User: What is the target, and where does the binder sit?

Reply: The target is a DUF1311 domain-containing protein from Gammaproteobacteria. The site combines a helical face, carrying charged and hydrophobic side chains, with a loop near the N-terminus.

User: I start with a 69-residue minibinder.

Target: MTAFGKTVNDNAICNLPSAMCKLEADLLAADKELNKTYQSILQKNASGGFDDSYVSKGEIRKTLIQSQRAWLLFWDENCKAYYTLNSGGAQRNEAKMECQIDMLQERIQYLKKVYL

Starting binder: SANEIAWAYVDGEILEIDPDLARRTASEMSPNDLFHWALQFKLKARRNGGRLPPPQMELMDALKRLIQQ

Co-folded model of the target and the binder:
């Protein structure tokens, strides 16, 4: 769910080589899927989906939120580090975007496996 | 460089709204850099309820204007 306070939105016209346009599409889709997965876990917890656990709904929610915040920080810094490593190359932007996509997909898989 | 200035925006090191800096920075970017940074700010806004800090929004507006040309 994204909304700017200004009218800048949604209708980006991709006028670059199709590889960059595909990377944009893949990155935005993975971001959306991560958010959807994360929200599904929060909803499952709230509706009692973990009630046979030895720990409270509150503790499950708290630790999930804390882990997700830490993971997003790591994701951001890890792909910045990868960008920095590739700064001598012609495709450093693509490398960063691929890092971002790959890590998002791995996080989605983990969250689904563990919580869903 | 324009790229280093874009990182300073992302890292919160540019605290003042400076339309001339934002415009000049965007104008010095390659098409690939323009696209990359606009996408990165879009993604960052999506994680912050659709909002960006005002200096970042100023740069994002400059990037978007050039991409639409």
């Amino acid at each position: 769910m994204t909304a700017f306070g200004k009218t800048v939105n949604d209708n980006a016209i991709c006028n670059l080589p199709s590889a960059m346009c595909k990377l944009e599409a893949d990155l935005l889709a993975a971001d959306k899927e991560l958010n959807k997965t994360y929200q599904s876990i929060l909803q499952k917890n709230a509706s009692g989906g973990f009630d046979d656990s030895y720990v409270s709904k509150g503790e499950i929610r708290k630790t999930l939120i804390q882990s997700q915040r830490a993971w997003l920080l790591f994701w951001d810094e890890n792909c910045k580090a990868y960008y920095t490593l590739n700064s001598g190359g012609a495709q450093r932007n693509e490398a960063k975007m691929e890092c971002q996509i790959d890590m998002l997909q791995e996080r989605i898989q983990y969250l689904k496996k563990v919580y869903l | 460089s324009a790229n280093e200035i874009a990182w300073a925006y992302v890292d919160g090191e540019i605290l003042e709204i400076d339309p001339d800096l934002a415009r000049r920075t965007a104008s010095e970017m390659s098409p690939n850099d323009l696209f990359h940074w606009a996408l990165q700010f879009k993604l960052k806004a999506r994680r912050n309820g659709g909002r960006l800090p005002p200096p970042q929004m100023e740069l994002m507006d400059a990037l978007k204007r050039l991409i639409q040309q």

How should I read the comparisons?

Reply: All structures and binding effects here are computed, not measured in a laboratory. Each design carries replacements in the binder and is compared with the running best, initially your starting sequence.

User: What does W7Y do?

Reply: It is predicted to weaken binding. W7, in helix 1, lies against the target's K80, Y83 and K96. Tyrosine may cover that patch less well, but the variant has no reliable pose to confirm this.

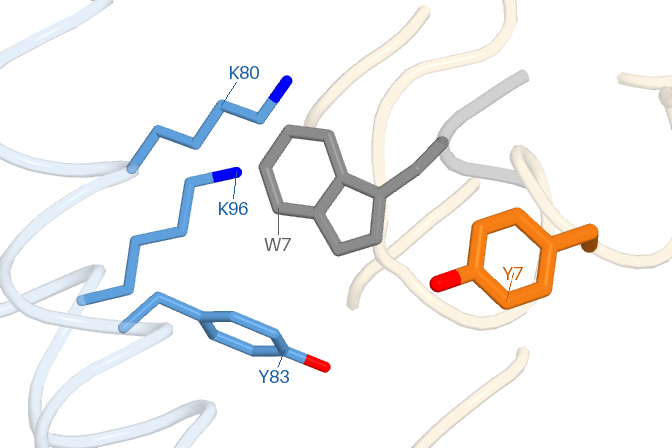
W7Y laid onto the earlier pose near target K80, Y83 and K96, with the old side chain gray, the new one orange and target residues blue. In every panel, a dashed line is a polar contact in that particular model; the text follows the consensus of the predictions, so the two can differ.

User: And L39V?

Reply: This design scores below the start. L39, in helix 3, touches target E24, L27, L28 and M97. The shorter valine may reach less of that surface, though its placement is uncertain.

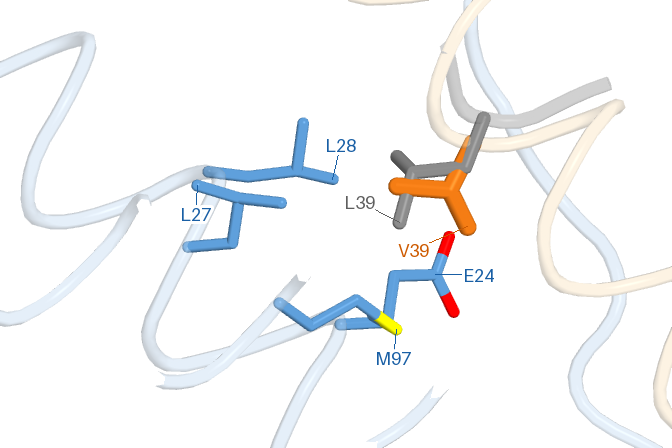
L39V beside target E24, L27, L28 and M97.

User: What about G50K?

Reply: It is far less likely to bind, by the model. G50 sits in a binder loop and only grazes target F4. No dependable pose emerges; perhaps the loop needs glycine's small size or backbone freedom.

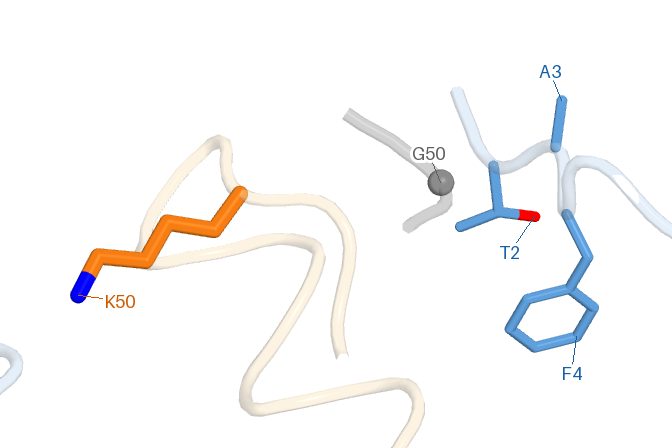
G50K laid onto the earlier pose near target T2, A3 and F4.

User: How does L39V/R46Q/M60Y fare?

Reply: It is predicted to strengthen binding and becomes the running best. V39 keeps target E24 and M97 but loses L27 and L28. In helix 3, Q46 trades arginine's salt bridge to target D31 for hydrogen bonds to D31 and the L28 backbone, and also meets K32. In helix 4, Y60 rests on target V8, which methionine hardly reached. Binder D33 also gains a salt bridge to target R92.

Since L39V alone scores lower, the other replacements probably supply the benefit, but neither is isolated. All three carry forward.

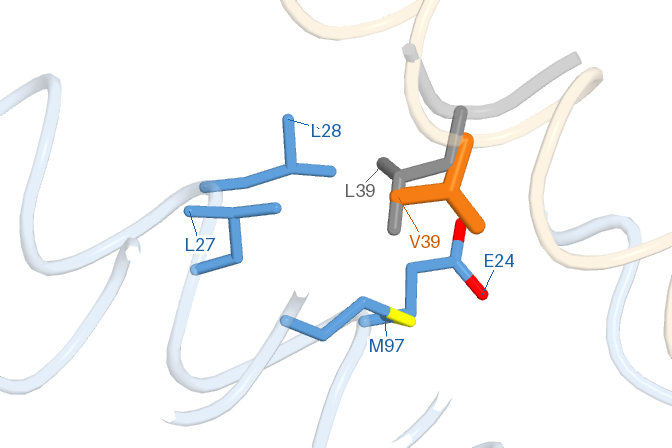
L39V within the combined design, with target E24, L27, L28 and M97.

User: What happens with K42G/L52V/I67L?

Reply: Binding is predicted to weaken sharply. K42, in helix 3, forms a salt bridge with target E24 and touches I13 and L28; glycine loses all of this. Loop residue V52 loses leucine's backbone hydrogen bond to target K6, and L67, in helix 4, loses one to target N15. Any of these could contribute.

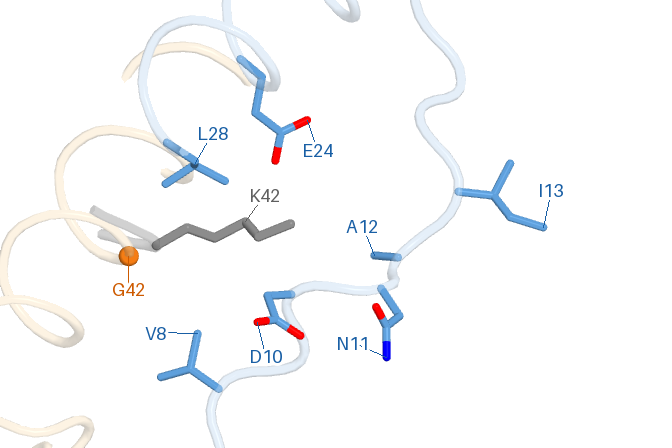
K42G among target V8, I13, E24 and L28.

User: And L52F?

Reply: It scores below the running best. Phenylalanine still touches target V8, but the backbone hydrogen bond to K6 disappears, and binder K42 leaves target I13. The ring may push the paired backbones out of alignment.

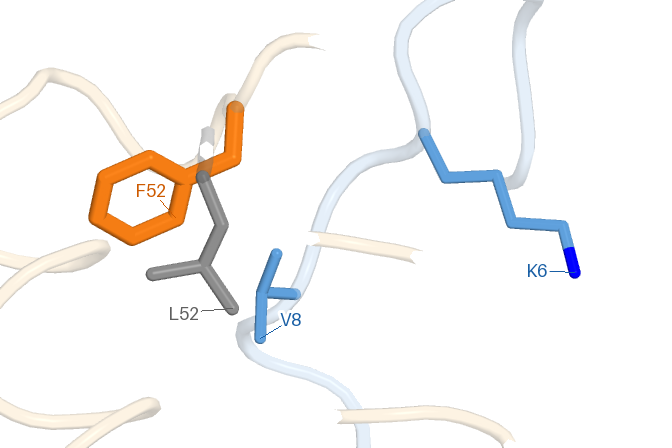
L52F beside target K6 and V8.

User: What does F35L do?

Reply: It is predicted to diminish binding. F35, in helix 3, spans target I13, C14, L16, M20 and E24, while leucine keeps only I13, C14 and M20. This largely hydrophobic patch seems to suit the broader phenyl ring.

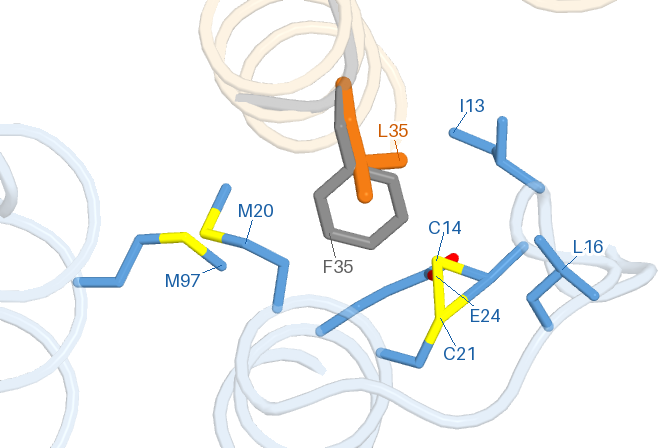
F35L with target I13, C14, L16, M20 and E24.

User: How about Q46M?

Reply: It scores about level with the running best, so Q46 stays. Methionine gives up the hydrogen bonds to target L28 and D31 and lies against the target loop at V8, N9 and D10. The new packing may offset the lost polar contacts.

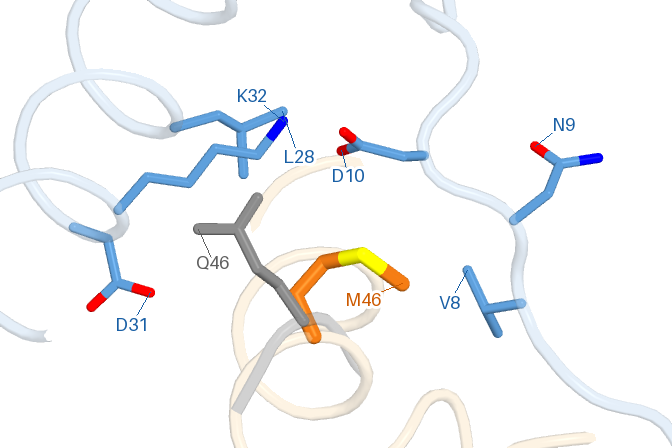
Q46M with target V8, N9, D10, L28, D31 and K32.

User: And W7R/N32E/F35R?

Reply: By the model, this design is much less likely to bind. R7 keeps target K80 but loses Y83. In helix 3, E32 replaces asparagine's hydrogen bonds to target N93 and E94 with a backbone bond to N93. R35 bonds to the target's I13 backbone but abandons the ring's packing. Charge in that hydrophobic patch is a plausible cost, though not an isolated one.

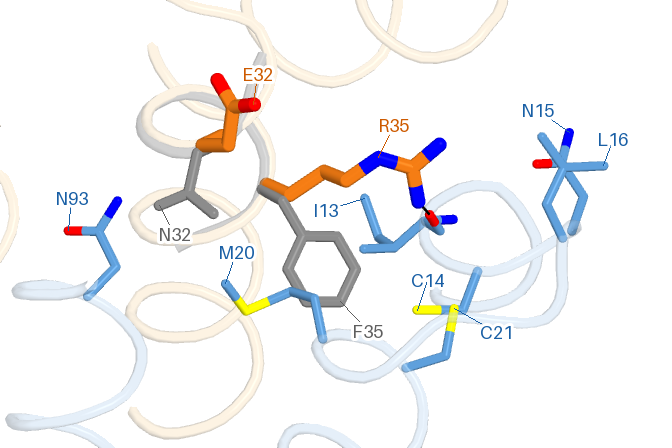
F35R and N32E near target I13, C14, L16, M20 and N93.

User: What about D33H/G50T/L52D?

Reply: It scores far below the running best, and cannot be placed with confidence. D33, in helix 3, ordinarily engages target R92 and N93, while G50 and L52 pair with the target backbone at V8 and K6. The replacements may disturb both regions.

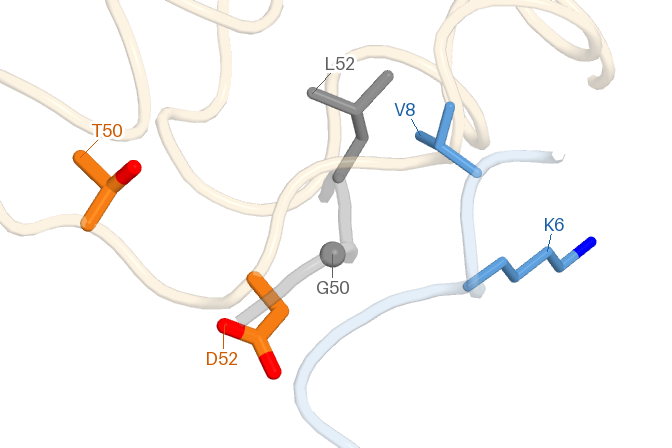
L52D and G50T laid onto the earlier pose beside target K6 and V8.

User: How does N3E/P31Y/L52Q compare?

Reply: It is predicted to weaken binding greatly, and its pose is uncertain. N3, in helix 1, only brushes target Y83 and R92, as P31, in helix 3, does target L16. L52 has more to lose, but this combination cannot separate the effects.

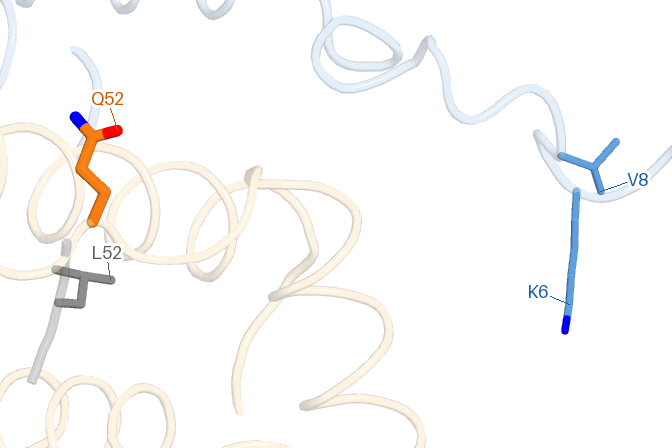
L52Q within the combined design, near target K6 and V8.

User: And P31V/F35Y/L43G?

Reply: This design scores far lower. V31 gains contact with target L16, but Y35 retains only L16 and E24 from phenylalanine's patch. G43, in helix 3, removes a side chain that lay across target L27, L28, D31 and W75. The pose shifts, possibly because both hydrophobic supports change together.

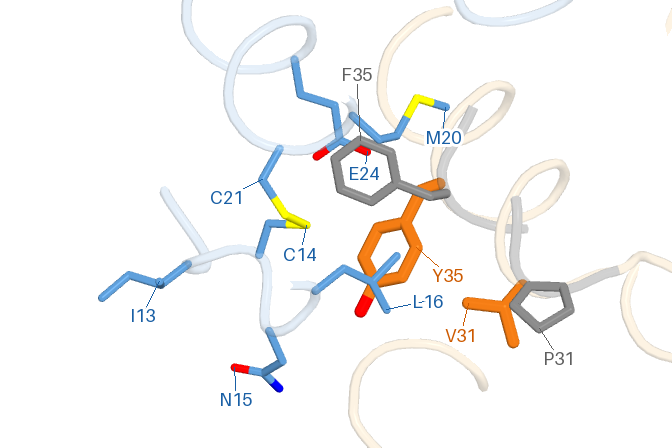
F35Y and P31V with target I13, C14, L16, M20 and E24.

User: What does N3P/N32Y/Q46R do?

Reply: It is predicted to diminish binding substantially. It replaces N32, which bonds to target N93 and E94, and Q46, which bonds to target L28 and D31, and puts proline in helix 1. Without a trustworthy pose, the cause remains open.

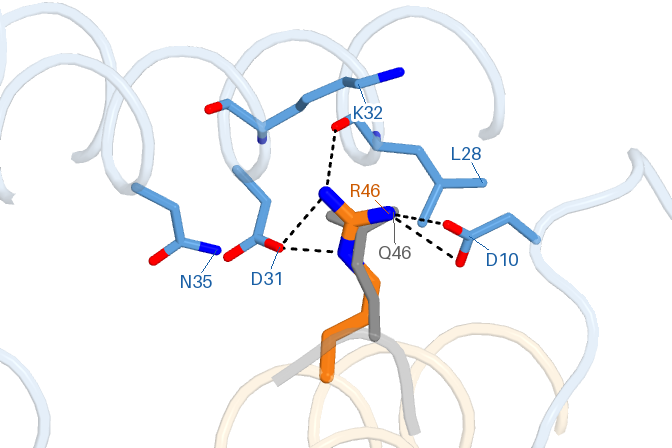
Q46R near target D10, L28, D31, K32 and N35.

User: What about L52Q alone?

Reply: It is far less likely to bind, by the model, and yields no reliable pose. Polar glutamine probably substitutes poorly for leucine against target V8. This replacement could therefore be enough to explain the N3E/P31Y/L52Q result.

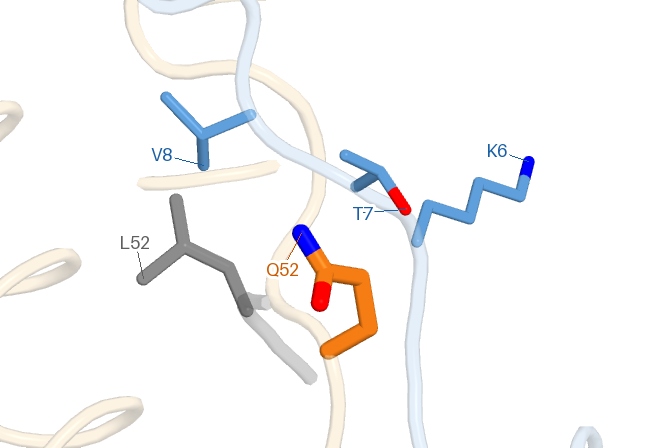
L52Q laid onto the earlier pose beside target K6, T7 and V8.

User: And Q40G?

Reply: Predicted binding is essentially unchanged, and Q40 stays. Glycine loses this helix 3 residue's hydrogen bond to target Q100 and makes no lasting contact. That bond apparently adds little, perhaps because water can serve as a partner instead.

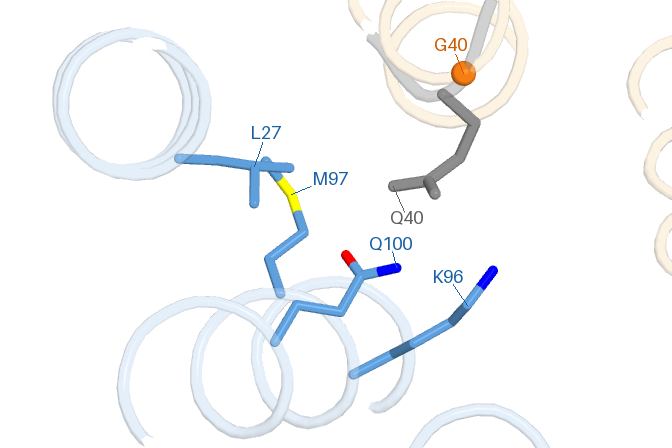
Q40G with target L27, K96, M97 and Q100.

User: How does W7Q fare?

Reply: It is predicted to boost binding and joins the running best. Q7 keeps contact with target K80 and releases Y83, which binder H36 and W37 now touch. Removing the bulky ring may let helix 3 settle against Y83. The lower-scoring W7Y retains a ring, although it is made in a different background.

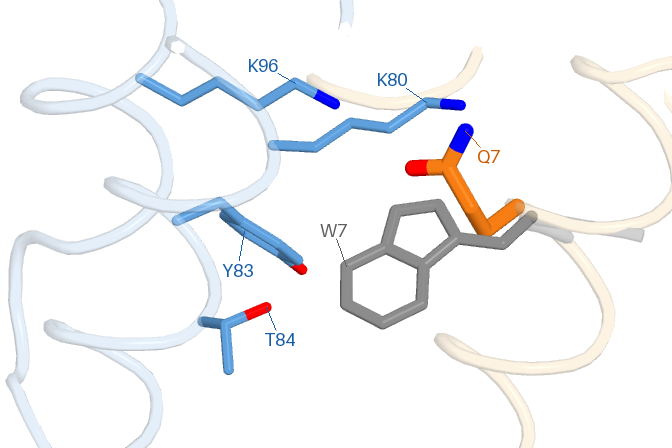
W7Q near target K80, Y83, T84 and K96.

User: What happens with N32Y/R47T/K64R?

Reply: It scores far below the new running best, with no dependable pose. Besides replacing N32, it removes R47 from helix 3, which forms a salt bridge with target D31 and leans on W75. K64, in helix 4, scarcely reaches target N9 and I13, so the other two replacements are likelier causes.

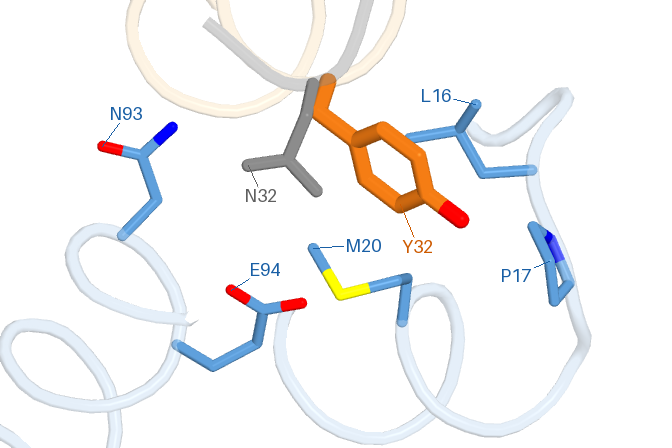
N32Y near target L16, P17, M20, N93 and E94.

User: And L52Y?

Reply: Binding is predicted to weaken. Like phenylalanine, tyrosine keeps target V8 but loses the backbone bond to K6. Binder R51 also loses its hydrogen bond to target T7, again suggesting that a ring distorts the loop pairing.

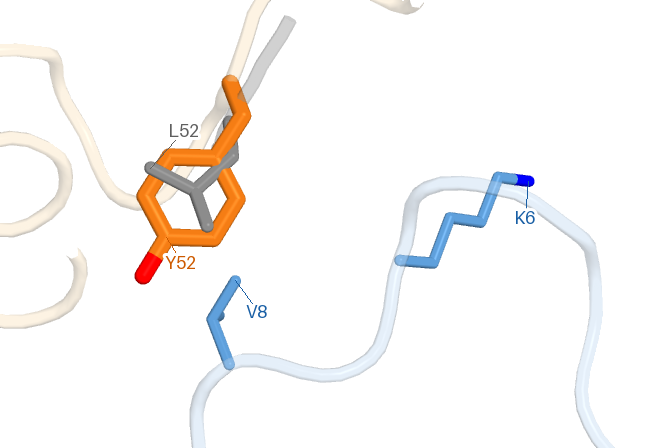
L52Y beside target K6 and V8.

User: What does K42L do?

Reply: It is predicted to diminish binding sharply. Leucine loses lysine's salt bridge to target E24 and hydrogen bond to the N11 backbone, and only skims I13 and L28. The pose shifts, and binder N32 loses its bonds to target N93 and E94. Lysine's reach and charge appear to hold the binder against both the target's loop and its helix.

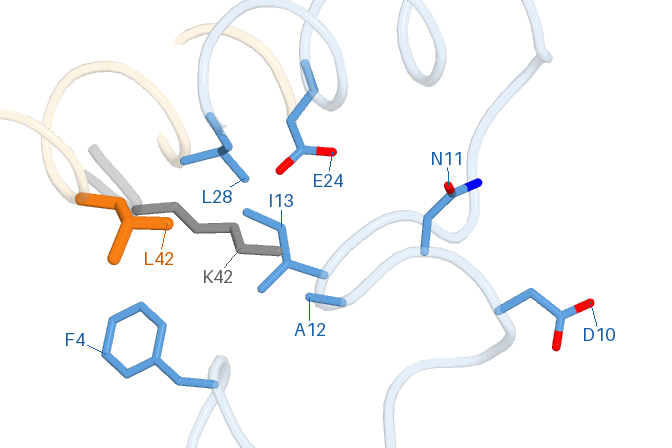
K42L with target N11, I13, E24 and L28.

User: Which design ranks highest overall?

Reply: W7Q/L39V/R46Q/M60Y, which scores far above the start and has a confidently predicted interface.

Its sequence: SANEIAQAYVDGEILEIDPDLARRTASEMSPNDLFHWAVQFKLKAQRNGGRLPPPQMELYDALKRLIQQ

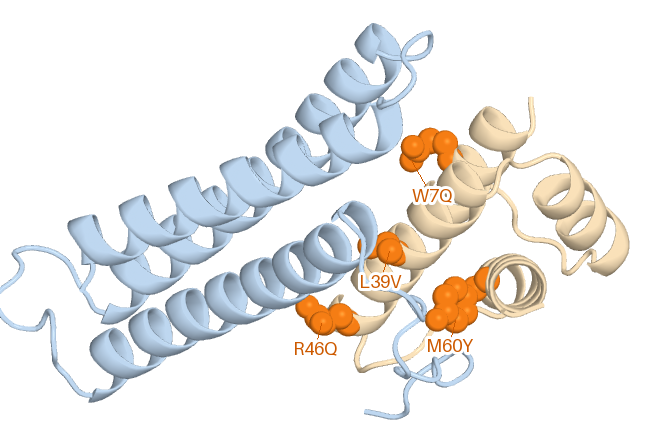
The whole complex, with the target pale blue, the binder pale orange and the side chains of W7Q/L39V/R46Q/M60Y as orange spheres.

User: What does this target want from a binder?

Reply: The predictions favor helix 3 as the main contact surface, with the following loop paired to the target's N-terminal backbone. Single replacements support phenylalanine at 35 for the hydrophobic patch, lysine at 42 for target E24, glycine at 50, leucine at 52 against target V8, and glutamine over tryptophan at 7.

Support for the binder's polar N32, acidic D33, hydrophobic L43, basic R47 and aromatic Y60 comes only from contacts and combined replacements. Position 40 tolerates glycine, and 46 accepts glutamine or methionine. The predictions favor avoiding rings or polar side chains at 52, lysine at 50, leucine at 35 and loss of the positive charge at 42.